Our starting design is a nanobody, and it has no settled place on its target, the protein RnfH from Burkholderiales: the modelling cannot say with confidence how it sits. Every structure and binding effect we discuss is predicted, not measured.

The target: MAQADMVRISVCYARPDSVFLKEFDVLQGTTIAAAIVSSGVQQVCPEIDPSTMRVGIYGKLKTPDTVVRTGDRVEIYRALTADPKLARRRRVQKTRESGTREGQKWLRGGA

The starting nanobody: QLQLVESGGGLVQPGGSLRLSCAASGFTSDSDFMAWVRQPHGKGLEYIAQIWSKSGYIYYSDSVKGRFTISRDNAKNTLYLQMNSLKPEDTAMYYCAKSVEEGGRNRWYKGQGTQVTVSS

Residues are numbered sequentially along each chain, not by an antibody scheme. Substitutions are always in the binder, and each mutant is built from and compared with the best design so far, the incumbent.

## Mutant 1

We begin with Tyr57Glu/Arg105Pro/Asn106Ile, at residues with no assignable contacts. The predicted change in binding is a decrease. The mutant cannot be placed reliably either, so contacts offer no explanation, and we keep the start.

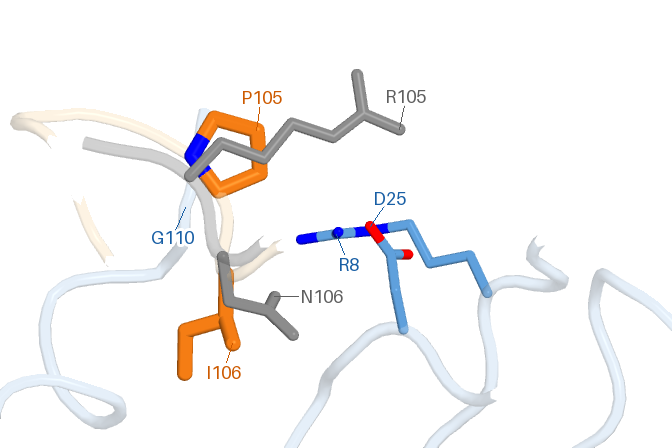
Asn106Ile and Arg105Pro near target Arg8, Asp25 and Gly110, the old binder overlaid on the new pose, with old side chains gray, new ones orange and target residues blue. In every panel, a dashed line is a polar contact in that particular model; only those that persist from model to model count as bonds in the text.

## Mutant 2

Tyr57Phe/Tyr59Phe removes two hydroxyls whose partners, if any, are unknown. Computed affinity roughly matches the incumbent's. The pose remains uncertain, and the start stays.

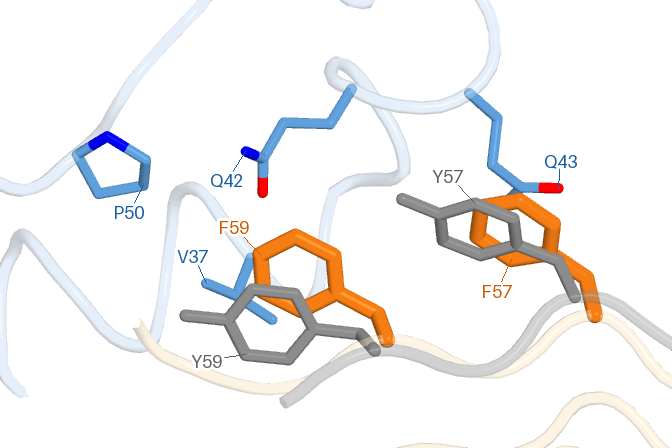
Tyr59Phe and Tyr57Phe with target Val37, Gln42, Gln43 and Pro50.

## Mutant 3

Next is Ser55Thr/Tyr59Phe/Arg105Tyr, again with no dependable contacts to go on. Of the two designs, the incumbent is the better predicted binder. Neither has a trustworthy pose to tell us why.

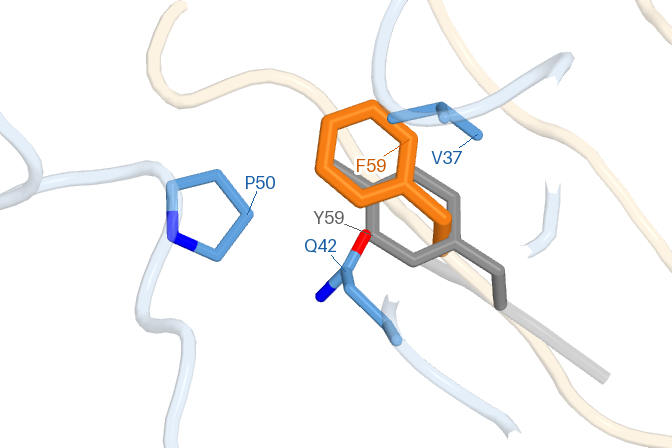
Tyr59Phe with target Val37, Gln42 and Pro50.

## Mutant 4

Phe33Asn/Trp52Thr/Arg107Lys trades two aromatics for small polar residues and shortens a basic one, none with known partners. Predicted binding far surpasses the incumbent's, and we carry all three forward.

Now we have a pose. Asn33 grazes target Ser38, Thr52 target Val37, and Lys107 target Gln3 and Met6. Such light contacts hardly explain the gain. Perhaps removing bulk lets the surfaces meet, but we cannot credit any single substitution.

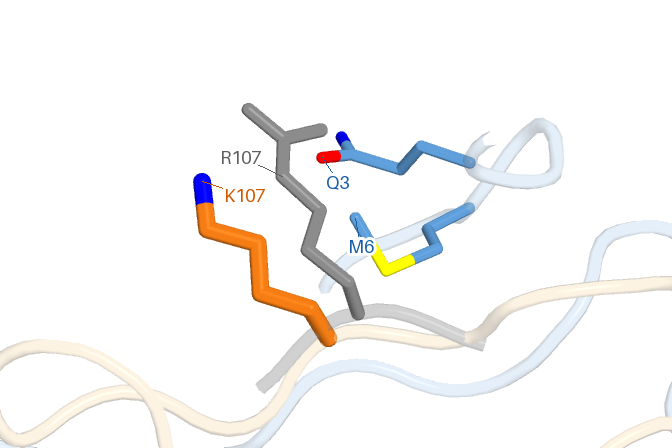
Arg107Lys with target Gln3 and Met6.

## Mutant 5

Consider Tyr57Trp/Trp108Ile. Tyr57 lies against target Gln42 and Gln43, hydrogen-bonding to the Gln42 backbone. Trp108 covers target Met6, Val26 and Leu27, bonds to the Asp25 backbone, and pairs main chains with Ala4.

Swapped into the incumbent, these substitutions severely impair predicted binding. Trp57 meets target Ile36, Val37, Gln42 and Pro50, and Ile108 keeps the hydrophobic patch, but the hydrogen bonds at both positions are gone. Greasy contact alone seems a poor replacement.

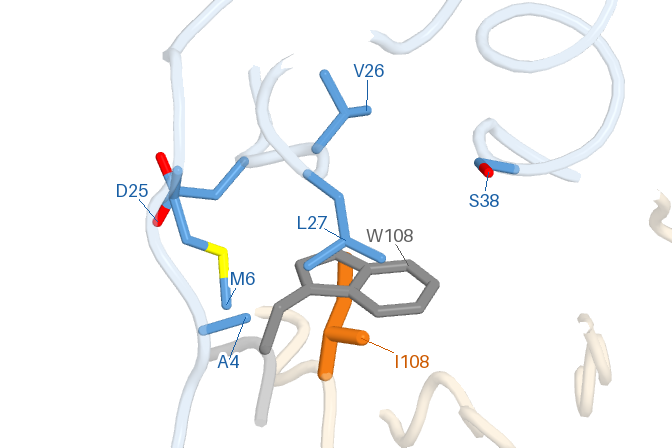
Trp108Ile with target Ala4, Met6, Asp25, Val26 and Leu27.

## Mutant 6

Arg105Asn/Tyr109Thr removes an arginine that salt-bridges target Asp25 while pressing against the like-charged Arg8, and a tyrosine resting on target Met1 and Gln3. The predicted change is a large decrease. The pose becomes uncertain, plausibly through losing the bridge, the ring, or both.

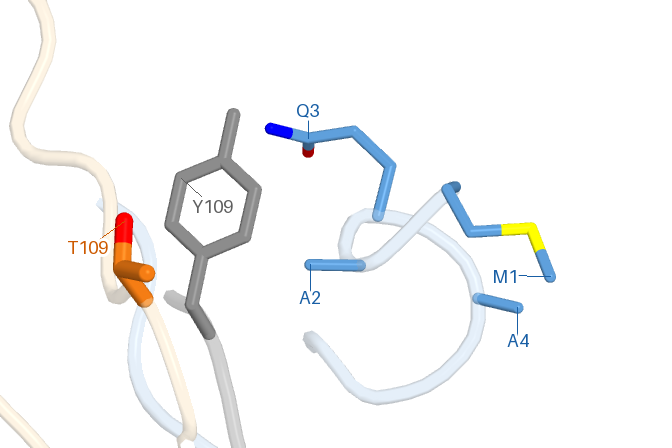
Tyr109Thr with target Met1 through Ala4.

## Mutant 7

In Phe27Val/Gly104Leu, the phenylalanine only brushes target Met1, and the glycine has no regular partner. Modelled affinity is about level with the incumbent's, so neither substitution is kept. Neither new residue engages the target consistently, suggesting that both positions are peripheral.

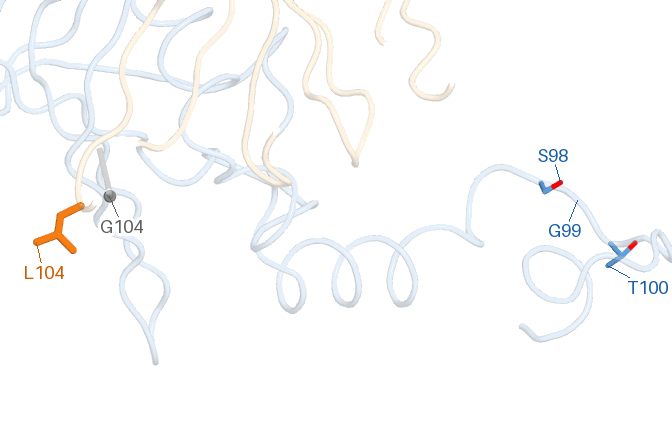
Gly104Leu with target Ser98, Gly99 and Thr100.

## Mutant 8

Gln50Arg/Trp108Ser replaces a glutamine that leans on target Val37 and hydrogen-bonds to Ser38, along with the tryptophan over the hydrophobic patch. Of the two designs, the incumbent is predicted to bind far better. The mutant has no reliable placement. Serine probably leaves the patch uncovered, and arginine may crowd its site.

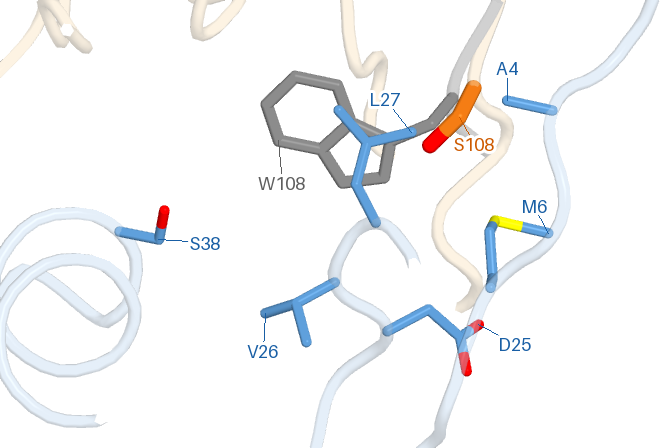
Trp108Ser, overlaid on the earlier pose, with target Met6, Val26 and Leu27.

## Mutant 9

Ile58Tyr/Trp108Leu changes a residue that skims target Val37, and offers the tryptophan's patch a leucine. Predicted binding trails the incumbent's by a long way, and the pose is no longer secure. Leucine is hydrophobic, but lacks the broad ring and NH donor, which may be what matters.

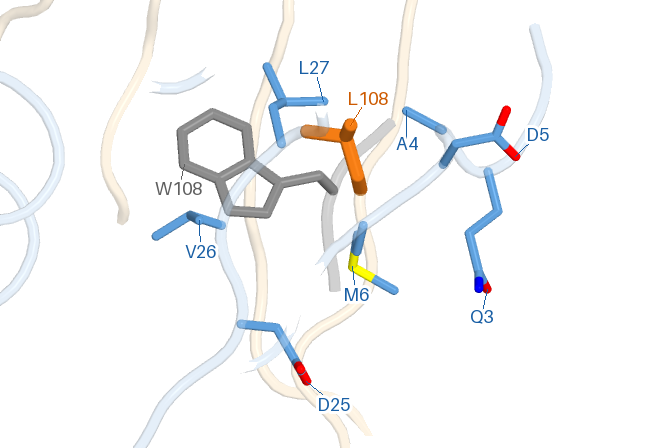
Trp108Leu, overlaid on the earlier pose, with target Gln3 through Met6 and Asp25 through Leu27.

## Mutant 10

Now take Glu101Tyr/Arg105Ser/Tyr109Val. Glu101 has no lasting contact, Arg105 bridges to target Asp25, and Tyr109 lies on the target's N-terminus. Put into the incumbent, the trio sharply weakens computed binding and leaves the pose unresolved. As in mutant 6, we can suspect positions 105 and 109 without separating them.

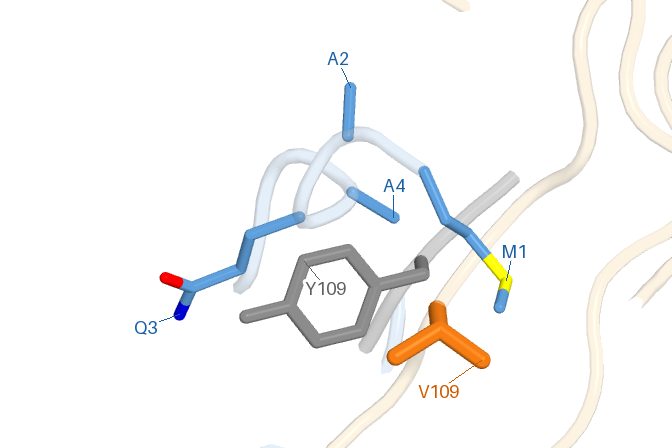
Tyr109Val with target Met1 through Ala4.

## Mutant 11

Glu101Ser/Trp108Lys alters that unengaged glutamate and the tryptophan on target Met6, Val26 and Leu27. The prediction is a steep fall in binding. No dependable pose emerges, and a likely reason is that a charged amine suits this nonpolar patch poorly.

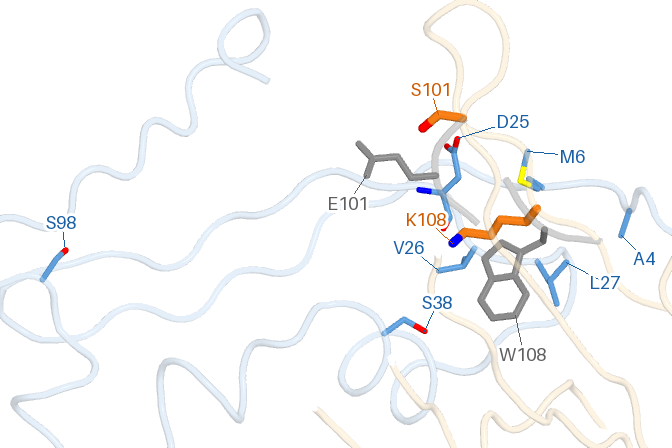
Trp108Lys and Glu101Ser with target residues including Met6, Val26, Leu27 and Ser98.

## Mutant 12

Tyr57Asn/Trp108Val shrinks the aromatics facing target Gln42 and Gln43 and the hydrophobic patch. Expected affinity drops far below the incumbent's. We cannot place this mutant with confidence; presumably the short side chains fail to span what the rings cover.

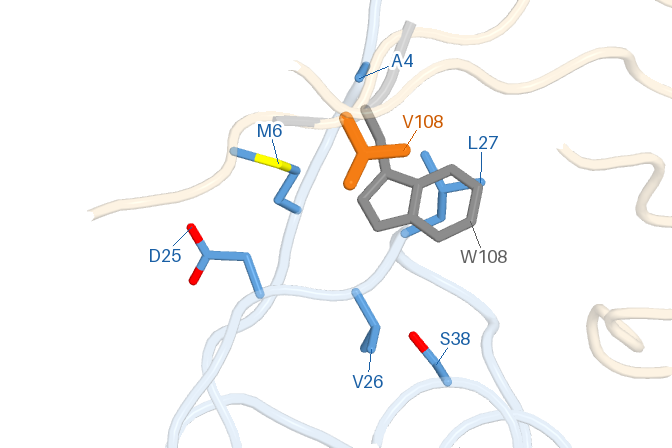
Trp108Val with target Ala4, Met6, Asp25, Val26 and Leu27.

## Mutant 13

In Lys54Asp/Ile58Tyr, the lysine has no stable partner and the isoleucine just reaches target Val37. Of the two designs, the mutant is the better predicted binder, and it becomes the incumbent.

Asp54 lightly meets target Gln43, while Tyr58 still only skims target Val37, so contacts explain little. Since Ile58Tyr is tolerated here, Trp108Leu looks the likelier culprit in mutant 9.

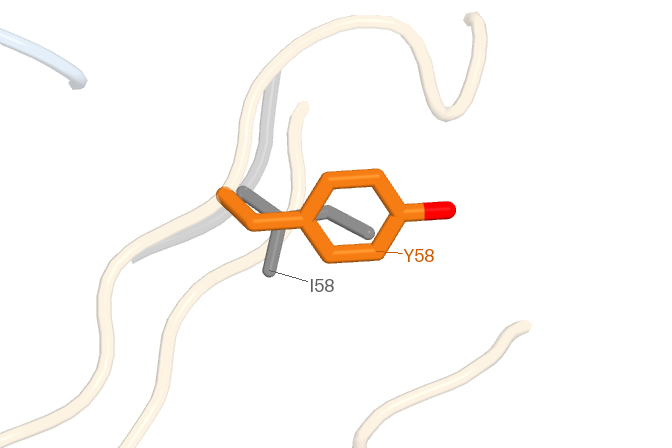
Ile58Tyr, with no target residue near enough to draw.

## Mutant 14

Gln50Gly/Tyr109Ser removes the side chain on target Val37 and Ser38, and the ring on target Met1 and Gln3. Modelled binding trails the incumbent's.

Gly50 makes no consistent contact, and Ser109 merely grazes target Ala2 and Ala4. Binder Asn33 gains a hydrogen bond to the target's Ser38 backbone, and binder Tyr59 settles against target Val37, apparently too little to compensate.

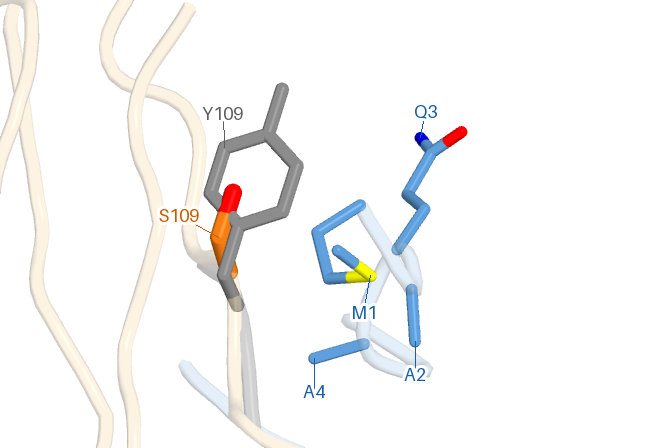
Tyr109Ser with target Met1 through Ala4.

## Mutant 15

Val100Gln/Lys107Arg changes an unengaged valine and a lysine lying against target Gln3. Swapped in, they leave predicted binding essentially unaltered, and the incumbent stays.

Gln100 finds no regular partner and Arg107 keeps target Gln3, though binder Lys110 no longer rests on target Ala4. Because this reverses Arg107Lys, the gain in mutant 4 probably owes more to positions 33 and 52.

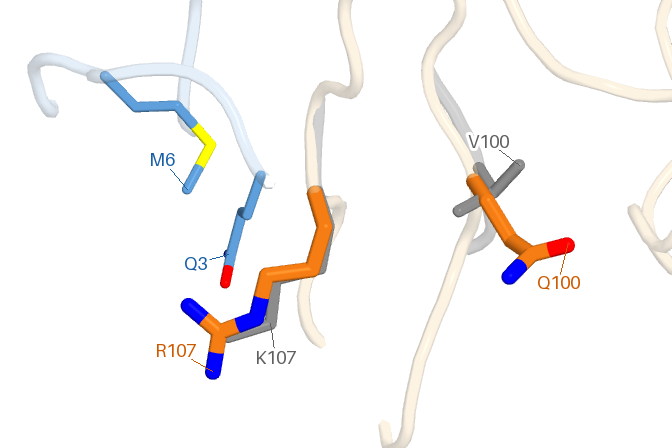
Lys107Arg and Val100Gln with target Gln3 and Met6.

## Mutant 16

Gln50Asn/Asn106Thr shortens the amide on target Val37 and Ser38, and replaces an asparagine that contacts target Asp25 and bonds to its backbone. Predicted affinity rises above the incumbent's, and we keep both.

Asn50 retains the glutamine's contacts and adds target Ala34, including a hydrogen bond to its backbone. Binder Asn33 also bonds to the target's Ser38 backbone, while Thr106 only brushes target Met6, Phe24 and Asp25. The shorter amide may fit this helix more closely, though neither substitution is tested alone.

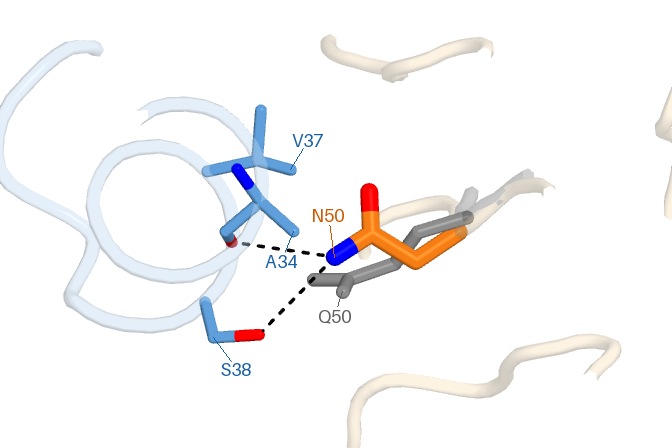
Gln50Asn with target Ala34, Val37 and Ser38.

## Mutant 17

Asn50Leu/Tyr58Asn/Tyr59Trp replaces that amide, a tyrosine skimming target Val37, and another that hydrogen-bonds to target Thr31 while covering Ala33 and Ala34. Between mutant and incumbent, the prediction strongly favors the incumbent.

Leu50 keeps the same neighbors, Asn58 stays marginal, and Trp59 spreads over target Thr31, Ala33, Ala34 and Val37. Binder Asn33 trades close packing for a further hydrogen bond with target Ser38. But positions 50 and 59 lose their hydrogen bonds, which probably accounts for the cost.

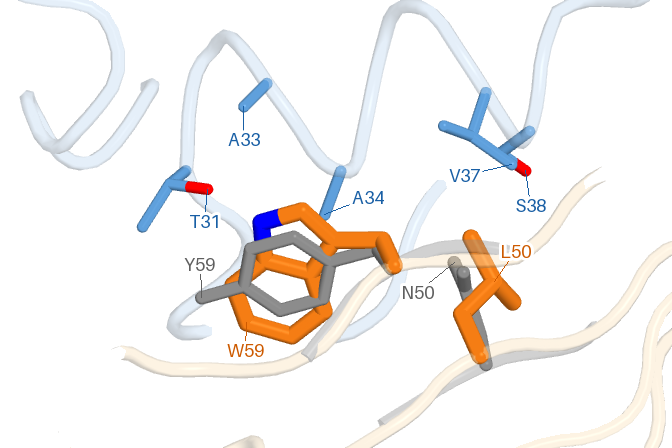
Tyr59Trp and Asn50Leu, the old binder overlaid on the new pose, with target Thr31, Ala33, Ala34, Val37 and Ser38.

## Mutant 18

Tyr59Ala/Trp108His/Tyr109Leu changes the aromatics at target Thr31, the hydrophobic patch and the N-terminus. Computed binding falls far behind the incumbent's. The pose is indeterminate, plausibly because three footholds are disturbed at once.

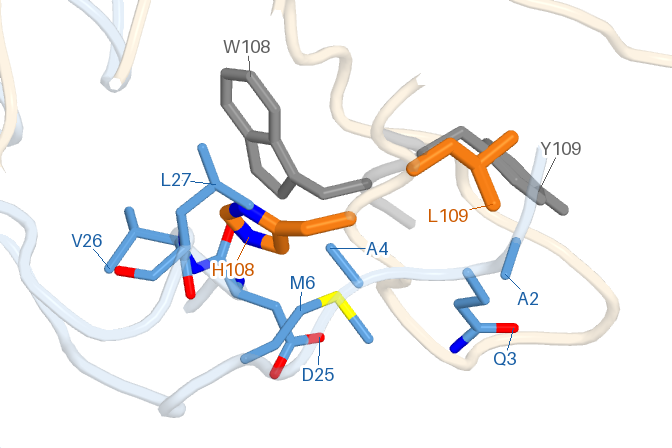
Trp108His and Tyr109Leu, overlaid on the earlier pose, with target Ala2 through Ala4, Met6 and Asp25 through Leu27.

## What the target wants

The best design overall is mutant 16, predicted to bind far better than the start, with a confidently modelled interface. It carries Phe33Asn/Gln50Asn/Trp52Thr/Lys54Asp/Ile58Tyr/Asn106Thr/Arg107Lys.

Its sequence: QLQLVESGGGLVQPGGSLRLSCAASGFTSDSDNMAWVRQPHGKGLEYIANITSDSGYYYYSDSVKGRFTISRDNAKNTLYLQMNSLKPEDTAMYYCAKSVEEGGRTKWYKGQGTQVTVSS

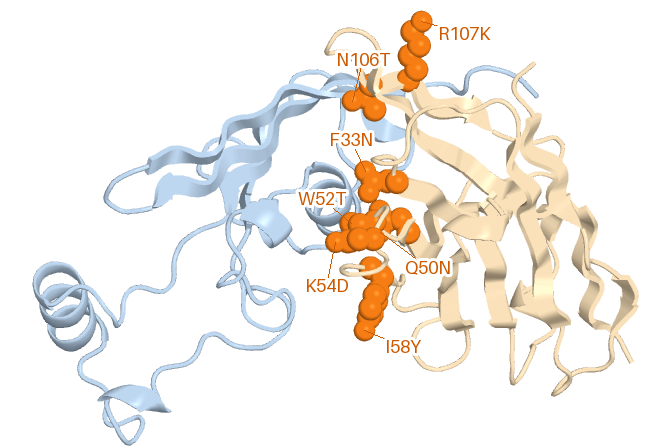
The whole final complex, target pale blue and binder pale orange, with side chains that differ from the start as orange spheres.

The predictions favor a binder that holds two regions. At the target's N-terminus and neighboring strands, they favor Trp108 over target Met6, Val26 and Leu27, with Tyr109 on target Met1 and Gln3. The main chains of binder Trp108 and Lys110 bond to target Ala4 and Ala2. Every mutant replacing Trp108, Tyr109 or Arg105 loses predicted affinity, although each carries other substitutions too.

Along the target's helical face, they favor side chains that combine a close fit with hydrogen bonding. The small amides Asn33 and Asn50 bond to target Ser38, and the latter also to Ala34. Binder Tyr59 bonds to target Thr31, Tyr57 to the Gln42 backbone, and Asp54 to Gln43.

Binder positions 27, 100 and 104 look tolerant, and 107 accepts lysine or arginine. What the predictions discourage is bulky aromatics at 33 and 52 together, smaller replacements at 108 and 109, and giving up hydrogen bonds for hydrophobic contact alone.